# Interface substitutions in a minibinder against a bacterial esterase

The target was a lysophospholipase L1-like esterase from Scopulibacillus darangshiensis. The site combined an arginine-rich strand region, exposed hydrophobic side chains and a neighboring loop flanked by helices.

Target sequence: MGCMVEMKIVCFGDSVTRGISFVRGRIRILKENYPALLQKKLGSEHNVINKGVFNDNSDLLLSRLDKDVLSLKPQVVLIHIGGNDCNFHWDQVESCPEEDHAAIVPLERYINNIKKMAERIKAAGAEPVLFTLVPIDPARYYKYLMTMYKSAIAHWIGLCGGIGYWHGLYNRALNEWITSSGIRSIDIRNAFKGKADLNDLINDDGIHPSAEGYSAIADIVADQLRLLKIEPVQQ

Starting 76-residue minibinder: MTEKEKAKEIVKEEKEILKEILKSDKLNVDEVAEAANAVFEGDDIIDGDADPDDIDLGYEHMTDDQLRTLIRSILA

A model of the two together, with the target as the first chain:
């Protein structure tokens, strides 16, 4: 049996990284989130650090990259971000349903933020590994939004082509950049869709993983890290 | 009063505190974190979790808008 090289791995992202879930209609923080489960799978010789922040977007990730990630001198940075970027200020949409509304982080800026993060991580001597976006359940998310903002937001959602289409635009742009840049990546989205019924992996709010969803993410990430054979930092 | 009944009362009280906090023009992150964590801890007890850990959502990194979103999510 060969020796595994010790690695410091930072998981960088939002609620999906932090371990936010939705249990019995209440927001919860799961102890068995994907970074914690990944730590168990990799063993104690590796150090998996969770740097997820509730409701973060790529603007905010970029702003804290030095302080929260690079200062730790990691070997690997696992990045999952975009679900909040493509979202809207739904209170504003509800108040002004006939107006045009911008995404919280517009698509072009989202991709530029990803580029900047990857460049700075590489310049610091770490390996960035980018996840494709964990799928959402558009029907459940629409229902959840309707309970909070009533039908006033439906017009804007229709103009955007629907929640599923809109989220898919961000994932497609992300994939295009992954392909053109050659950045190391983990295709969570397709691996997740290949699992059992999505209803078991995504909670009733349509956007946060269930306990089974977090377990699936950790399994996929552990398997993909082994396949990527990320080279250790020497000395 | 049972432990779960006490936790339910605490959760109810802390949610009322969060409603009052939302009325402020500028949120105090420590006040939000204290009330939110009390809700999360109480919900752990209600659901029968045996060993809750310290709760850290990255509060110190949250903007005012993110804190408001969190509160609304807890209250929803």
């Amino acid at each position: 049996m060969g020796c595994m090289v010790e690695m410091k791995i930072v998981c960088f992202g939002d609620s999906v990284t932090r371990g936010i879930s939705f249990v019995r209609g209440r927001i919860r923080i799961l102890k068995e989130n994907y970074p914690a489960l990944l730590q168990k799978k990799l063993g104690s010789e590796h150090n998996v650090i969770n740097k997820g922040v509730f409701n973060d977007n790529s603007d905010l990730l970029l702003s804290r990259l030095d302080k929260d990630v690079l200062s730790l001198k990691p070997q690997v940075v696992l990045i999952h971000i975009g679900g909040n970027d493509c979202n809207f200020h739904w209170d504003q949409v509800e108040s002004c349903p006939e107006e045009d509304h911008a995404a919280i982080v517009p698509l072009e800026r989202y991709i530029n933020n990803i580029k900047k993060m990857a460049e700075r991580i590489k310049a610091a001597g770490a390996e960035p590994v980018l996840f494709t976006l964990v799928p959402i359940d558009p029907a459940r998310y629409y229902k959840y939004l309707m309970t909070m903002y009533k039908s006033a937001i439906a017009h804007w959602i229709g103009l955007c082509g629907g929640i599923g289409y809109w989220h898919g635009l961000y994932n497609r742009a992300l994939n295009e950049w992954i392909t053109s840049s050659g950045i190391r990546s983990i295709d969570i989205r397709n691996a997740f869709k290949g699992k059992a019924d999505l209803n078991d992996l995504i909670n009733d709010d349509g956007i946060h993983p269930s306990a089974e969803g977090y377990s699936a993410i950790a399994d996929i990430v552990a398997d993909q890290l082994r396949l990527l054979k990320i080279e250790p930092v020497q000395q | 009063m049972t432990e779960k009944e006490k936790a339910k009362e605490i959760v109810k009280e802390e949610k009322e505190i969060l409603k009052e906090i939302l009325k402020s023009d500028k949120l105090n992150v420590d006040e939000v974190a204290e009330a939110a964590n009390a809700v999360f801890e109480g919900d752990d007890i209600i659901d029968g979790d045996a060993d809750p850990d310290d709760i850290d959502l990255g509060y110190e990194h949250m903007t005012d808008d993110q804190l408001r979103t969190l509160i609304r999510s807890i209250l929803a």

All structures and binding outcomes here came from computation, not experiment. Each design introduced substitutions into the current lead, the best binder up to that point.

## The arginine-rich edge and adjacent hydrophobic surface

Changing binder aspartate 47 to tyrosine left predicted affinity about the same. This helix 2 aspartate had formed salt bridges with target Arg24, Arg26 and Arg28, whereas tyrosine only rested against Arg26. Those charge pairs therefore appeared dispensable here. The starting design remained the current lead.

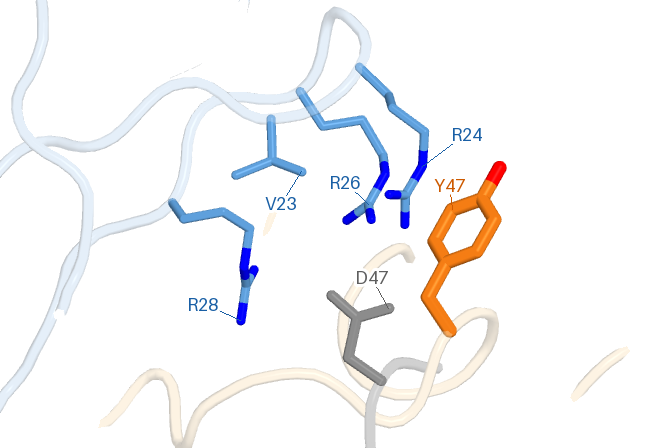
Aspartate 47 to tyrosine, with the old side chain gray, the new one orange, and target Val23, Arg24, Arg26 and Arg28 blue. These views use one predicted model apiece and draw its polar contacts as dashes; the text counts only contacts that most of the models share.

Phenylalanine 40 to valine, aspartate 47 to asparagine, isoleucine 55 to serine and threonine 69 to serine together came out level in the prediction and were not retained. These positions lost salt bridges and packing against target Ile27, Ile29 and Phe54. The binder shifted, however, and its Arg72 and Ser73 reached target Tyr149 and Tyr144, possibly compensating.

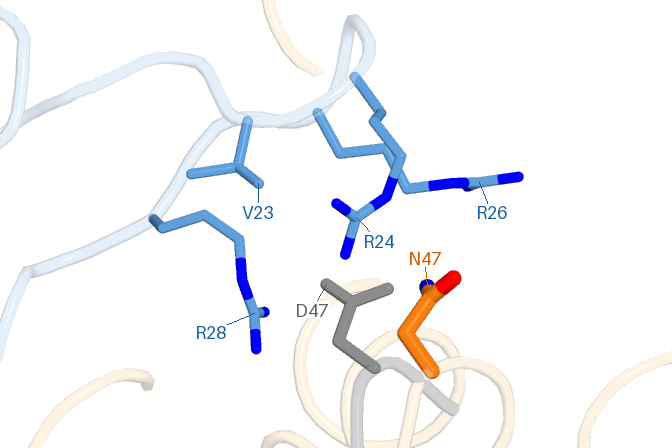
Aspartate 47 to asparagine, beside target Arg24, Arg26 and Arg28.

A design combining phenylalanine 40 to valine, aspartate 53 to glutamate, leucine 57 to valine and glutamine 66 to leucine was computed to be unfavorable. It could not be placed reliably, leaving the cause unresolved. Both valines shortened side chains that had covered target Ile29, and leucine lacked the hydrogen-bonding amide of binder Gln66.

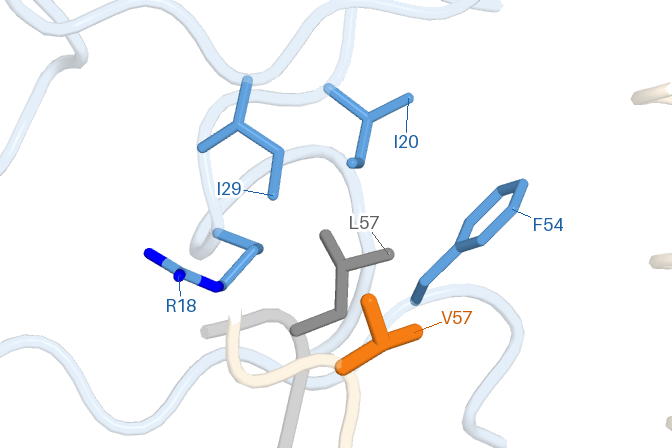
Leucine 57 to valine, near target Ile20, Ile29 and Phe54.

Aspartate 43 to tryptophan, aspartate 44 to serine, histidine 61 to glutamine and methionine 62 to phenylalanine were together expected to enhance affinity greatly, and this design became the current lead. On helix 2, Trp43 lay against target Arg26 and Ile27. In the binder loop, Phe62 covered target Val53 as well as Phe54, while Gln61 kept only the Val53 contact. Added hydrophobic burial plausibly outweighed the salt bridges lost at binder positions 43 and 44, although no substitution was tested alone.

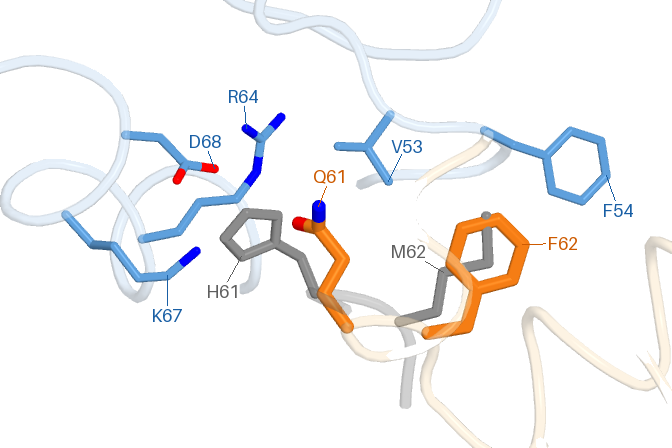
Histidine 61 to glutamine and methionine 62 to phenylalanine, with target Val53, Phe54, Arg64 and Asp68.

## The binder's acidic loop and its surroundings

The combination of aspartate 47 to glutamate, aspartate 51 to asparagine, aspartate 56 to lysine and glutamine 66 to methionine came out far behind the new lead in the prediction. No dependable binding geometry emerged. Reduced negative charge near the target's arginines may have contributed, as may losing the hydrogen bonds from binder Gln66 to target Phe54 and Asp56.

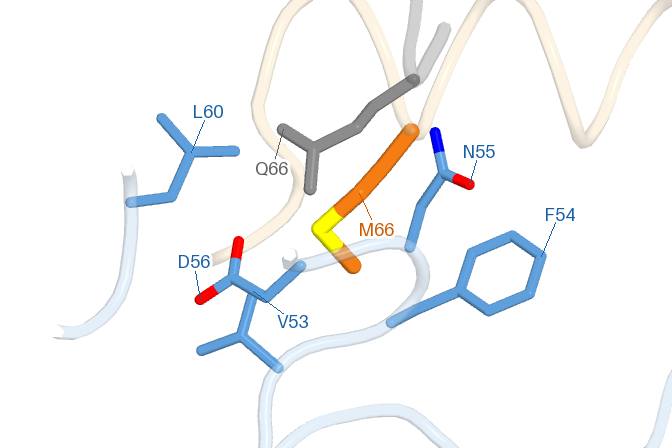
Glutamine 66 to methionine, beside target Phe54, Asn55 and Asp56.

On its own, binder aspartate 56 to threonine was expected to reduce affinity. Its backbone still bonded to target Arg18, but that of binder Asp54 no longer did. A neutral, beta-branched residue may have altered the loop's shape or weakened its attraction to the arginine.

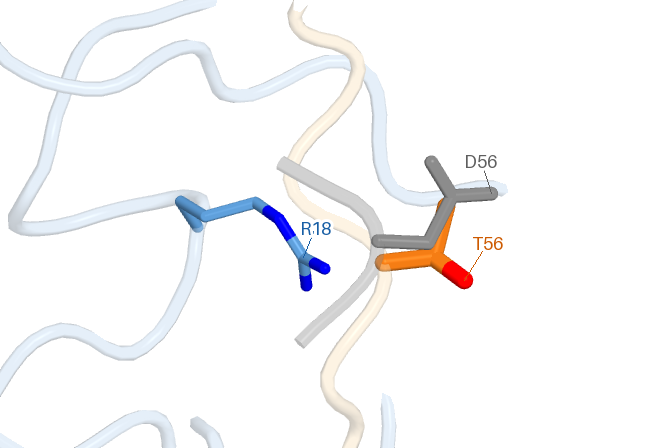
Binder aspartate 56 to threonine, next to target Arg18.

Phenylalanine 40 to valine, aspartate 54 to glutamate, aspartate 56 to glutamate and glutamine 61 to asparagine were jointly computed to be strongly unfavorable. Binder Asp54 had engaged target Arg18, Ile29 and Lys31, whereas Glu54 held none of them. Packing also faded at binder positions 40 and 61. Because charge was conserved, poorer fit seemed the likelier explanation.

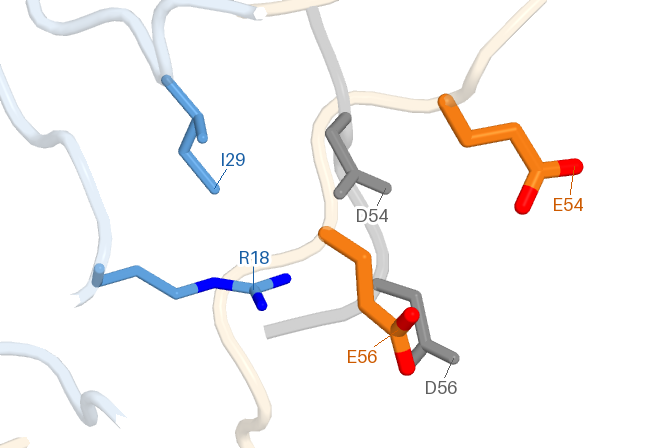
Aspartates 54 and 56 to glutamate near target Arg18 and Ile29, with the old binder superposed on the new pose.

With phenylalanine 40 to serine, aspartate 49 to alanine, aspartate 56 to asparagine and alanine 76 to valine, the design fell behind in the prediction. Binder Ser40 traded hydrophobic packing for hydrogen bonds to target Arg28, and the terminal Val76 met target Tyr144 and Thr147. These gains apparently did not offset the losses, which included salt bridges from binder positions 49, 53 and 54.

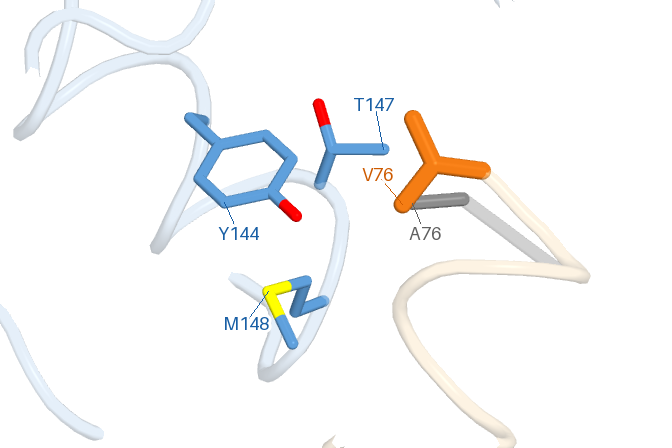
Alanine 76 to valine, with target Tyr144, Thr147 and Met148.

## Helix 3 and the preceding loop

Serine 73 to histidine came out ahead in the prediction and was carried forward in the current lead. Serine had only grazed target Ile27, Phe54, Tyr144 and Met148. Histidine packed against them and hydrogen-bonded to Tyr144, while binder Arg72 gained salt bridges to target Asp91 and Glu94. The ring probably suited this patch by filling nonpolar space while offering a polar nitrogen to the tyrosine.

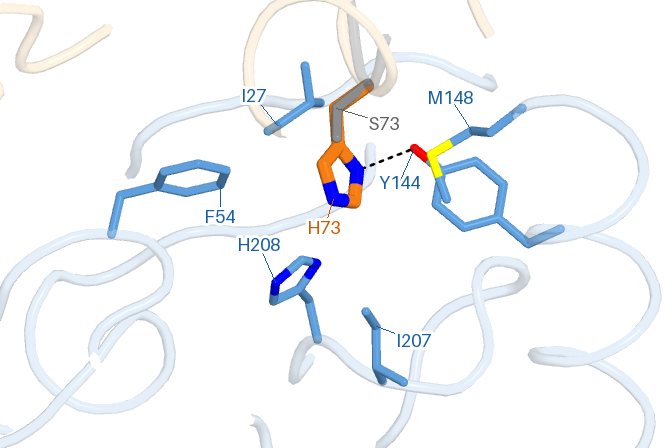
Serine 73 to histidine, among target Ile27, Phe54, Tyr144 and Met148.

Threonine 69 to valine was computed to be neutral and was not kept. These similarly shaped side chains both lay against target Phe54 and Asn55, suggesting that the threonine hydroxyl contributed little.

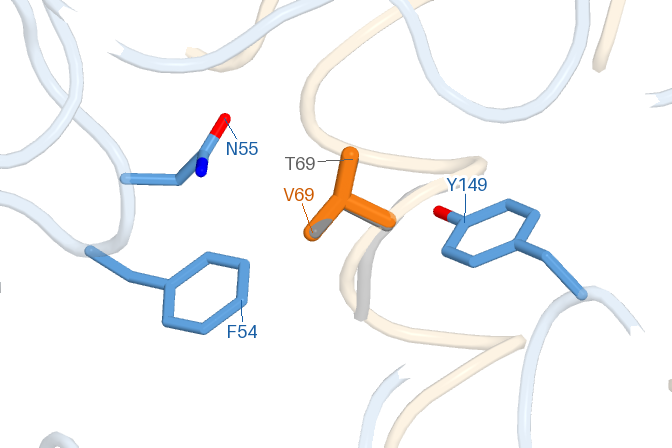
Threonine 69 to valine, beside target Phe54, Asn55 and Tyr149.

A reduction in affinity was expected for aspartate 53 to phenylalanine. The ring reached target Val23, Arg28 and Leu30 but gave up a salt bridge to Arg28 and a hydrogen bond to the Ile29 backbone. Binder Asp54 also lost its backbone bond to target Arg18. Hydrophobic contact seemed a poor replacement for this loop's polar network.

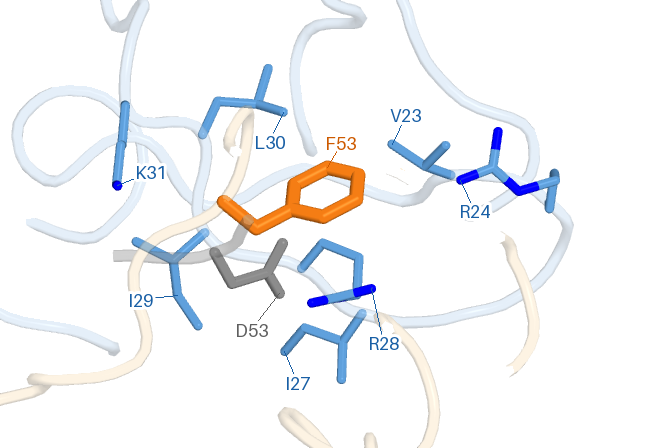
Aspartate 53 to phenylalanine, near target Val23, Arg28, Ile29 and Leu30.

Shortening glutamine 66 to asparagine was computed to be highly unfavorable. From helix 3, glutamine had hydrogen-bonded to the backbone of target Phe54 and Asn55. Asparagine still bonded to target Asn55 and Asp56 but lost those backbone interactions, implying that the amide needed glutamine's extra reach.

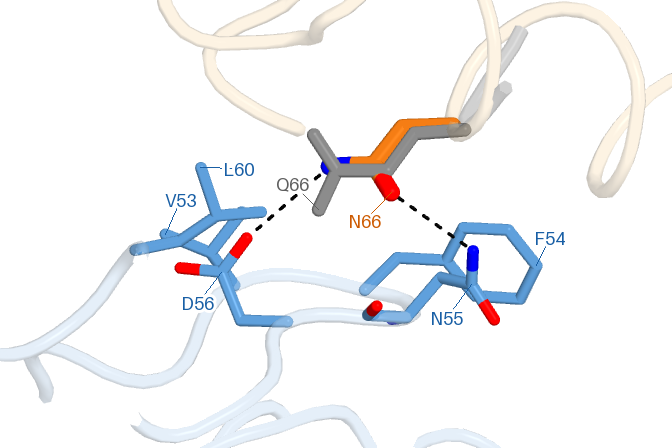
Glutamine 66 to asparagine, with target Phe54, Asn55 and Asp56.

Predicted affinity barely changed with glutamine 61 to aspartate, so the current lead stood. This loop position exchanged packing against target Val53 for a salt bridge to Lys67, apparently an even trade.

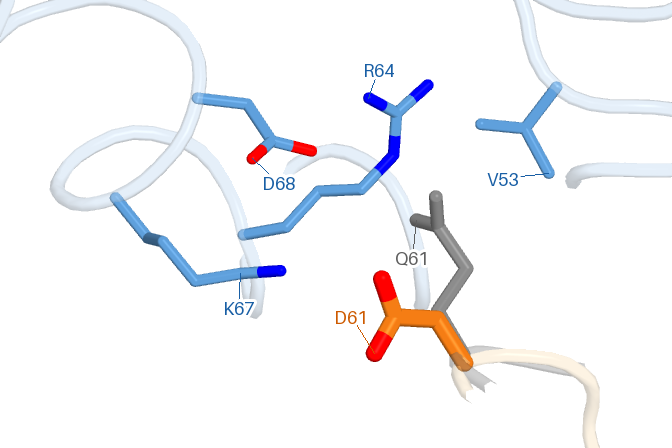
Glutamine 61 to aspartate, near target Val53 and Lys67.

## Contacts around target Ile29 and Phe54

Aspartate 51 to glutamate, aspartate 54 to asparagine, leucine 57 to tyrosine and phenylalanine 62 to arginine were collectively expected to reduce affinity sharply. Binder Tyr57 contacted target Ile20, Ile29 and Phe54, and binder Arg62 paired with target Asp56. However, binder Asn54 disengaged, and the aromatic packing from position 62 disappeared. Either loss could have outweighed the new contacts.

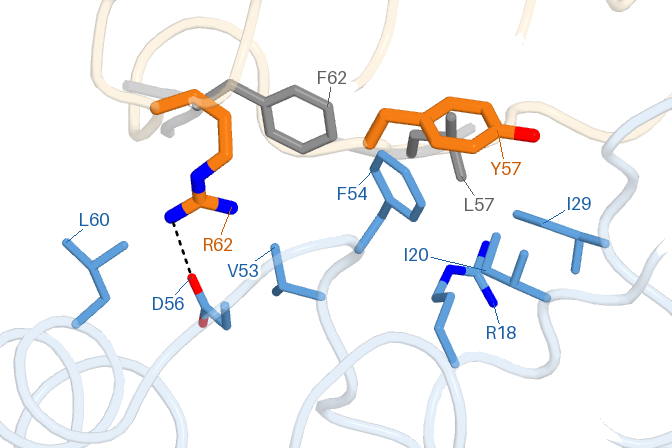
Leucine 57 to tyrosine and phenylalanine 62 to arginine, with target Ile20, Ile29, Phe54 and Asp56.

The prediction placed a design with serine 44 to tyrosine, leucine 57 to phenylalanine, threonine 63 to glutamine and histidine 73 to glutamine far behind. Binder Gln73 still touched target Ile27 and Phe54 but lost Tyr144 and Met148. Binder Tyr44 found no lasting partner, and positions 57 and 63 released target Arg18 and Leu60, respectively. The individual effects could not be separated.

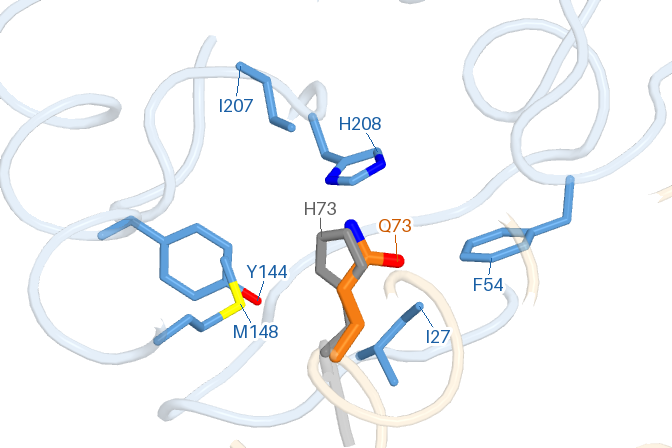
Histidine 73 to glutamine, among target Ile27, Phe54, Tyr144 and Met148.

Aspartate 54 to glutamine alone was computed to be very unfavorable. The aspartate had formed a salt bridge and a backbone hydrogen bond with target Arg18, paired its backbone with Ile29 and leaned on Lys31. Glutamine maintained none of this, and neighboring binder Asp53 lost contacts too. Since glutamate and asparagine had also disengaged, the position appeared to need both short length and negative charge.

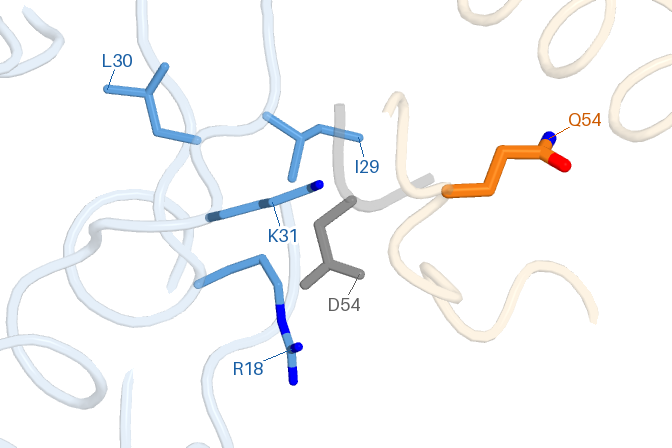
Aspartate 54 to glutamine, beside target Arg18, Ile29 and Lys31.

A large loss of affinity was expected from combining aspartate 47 to isoleucine, leucine 57 to methionine, glutamine 66 to leucine and leucine 70 to isoleucine. The modelled complex was too uncertain for contacts to be assigned. The outcome was consistent with earlier replacements of binder Gln66, although the other substitutions could also have contributed.

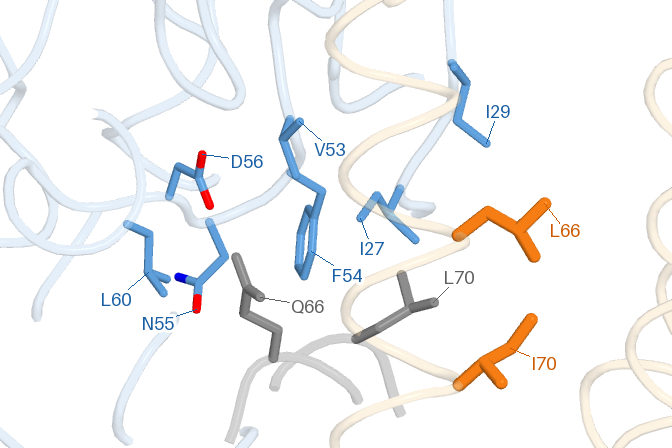
Glutamine 66 to leucine and leucine 70 to isoleucine, superposed on the earlier design's pose near target Ile27, Phe54 and Asn55.

Leucine 70 to glutamate came out far behind in the prediction. The helix 3 leucine had rested on target Phe54, and the variant had no credible bound arrangement. Burying a carboxylate against that nonpolar ring would probably have carried a steep desolvation cost.

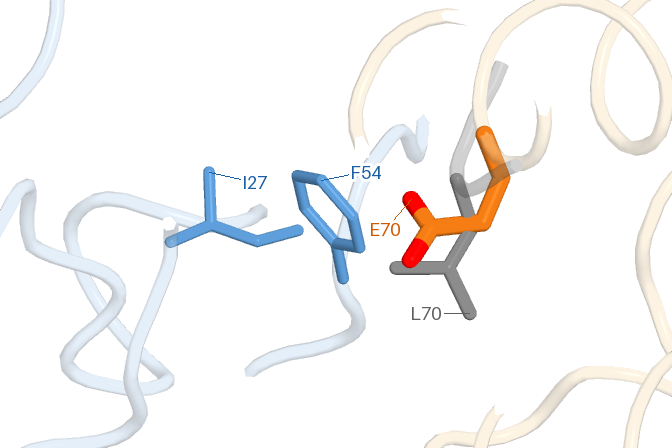
Leucine 70 to glutamate, next to target Ile27 and Phe54.

## The interface as a whole

The best design overall carried aspartate 43 to tryptophan, aspartate 44 to serine, histidine 61 to glutamine, methionine 62 to phenylalanine and serine 73 to histidine. It came out far ahead of the start in the prediction, with a confidently modelled interface.

Final sequence: MTEKEKAKEIVKEEKEILKEILKSDKLNVDEVAEAANAVFEGWSIIDGDADPDDIDLGYEQFTDDQLRTLIRHILA

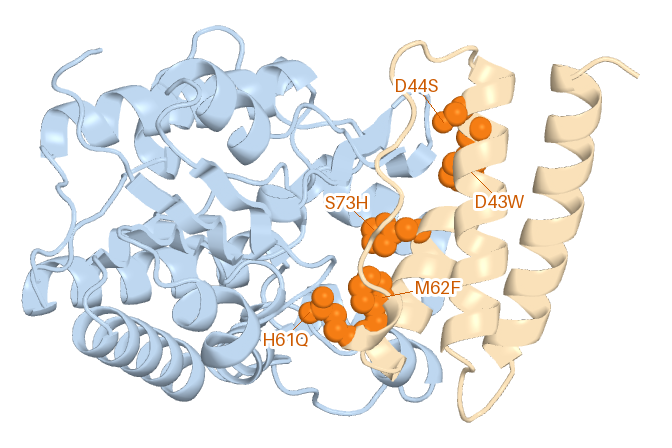
The final complex, with the target pale blue, the binder pale orange and side chains that differ from the start as orange spheres.

The predictions favored precisely sized polar anchors beside hydrophobic packing. The clearest anchors were binder Asp54, facing target Arg18 and Ile29, and binder Gln66, reaching the backbone of target Phe54 and Asn55. Aspartates at binder positions 53 and 56 supported the loop's network. Packing favored a nonpolar Leu70 against target Phe54 and a histidine at 73 that also bonded to target Tyr144. Binder Trp43 and Phe62 were favored as part of a group, while positions 47, 61 and 69 tolerated the single substitutions tested.

The predictions argued against resizing either anchor, neutralizing the loop's anchoring aspartates, exchanging their polar bonds for bulk, or placing a negative charge at binder position 70.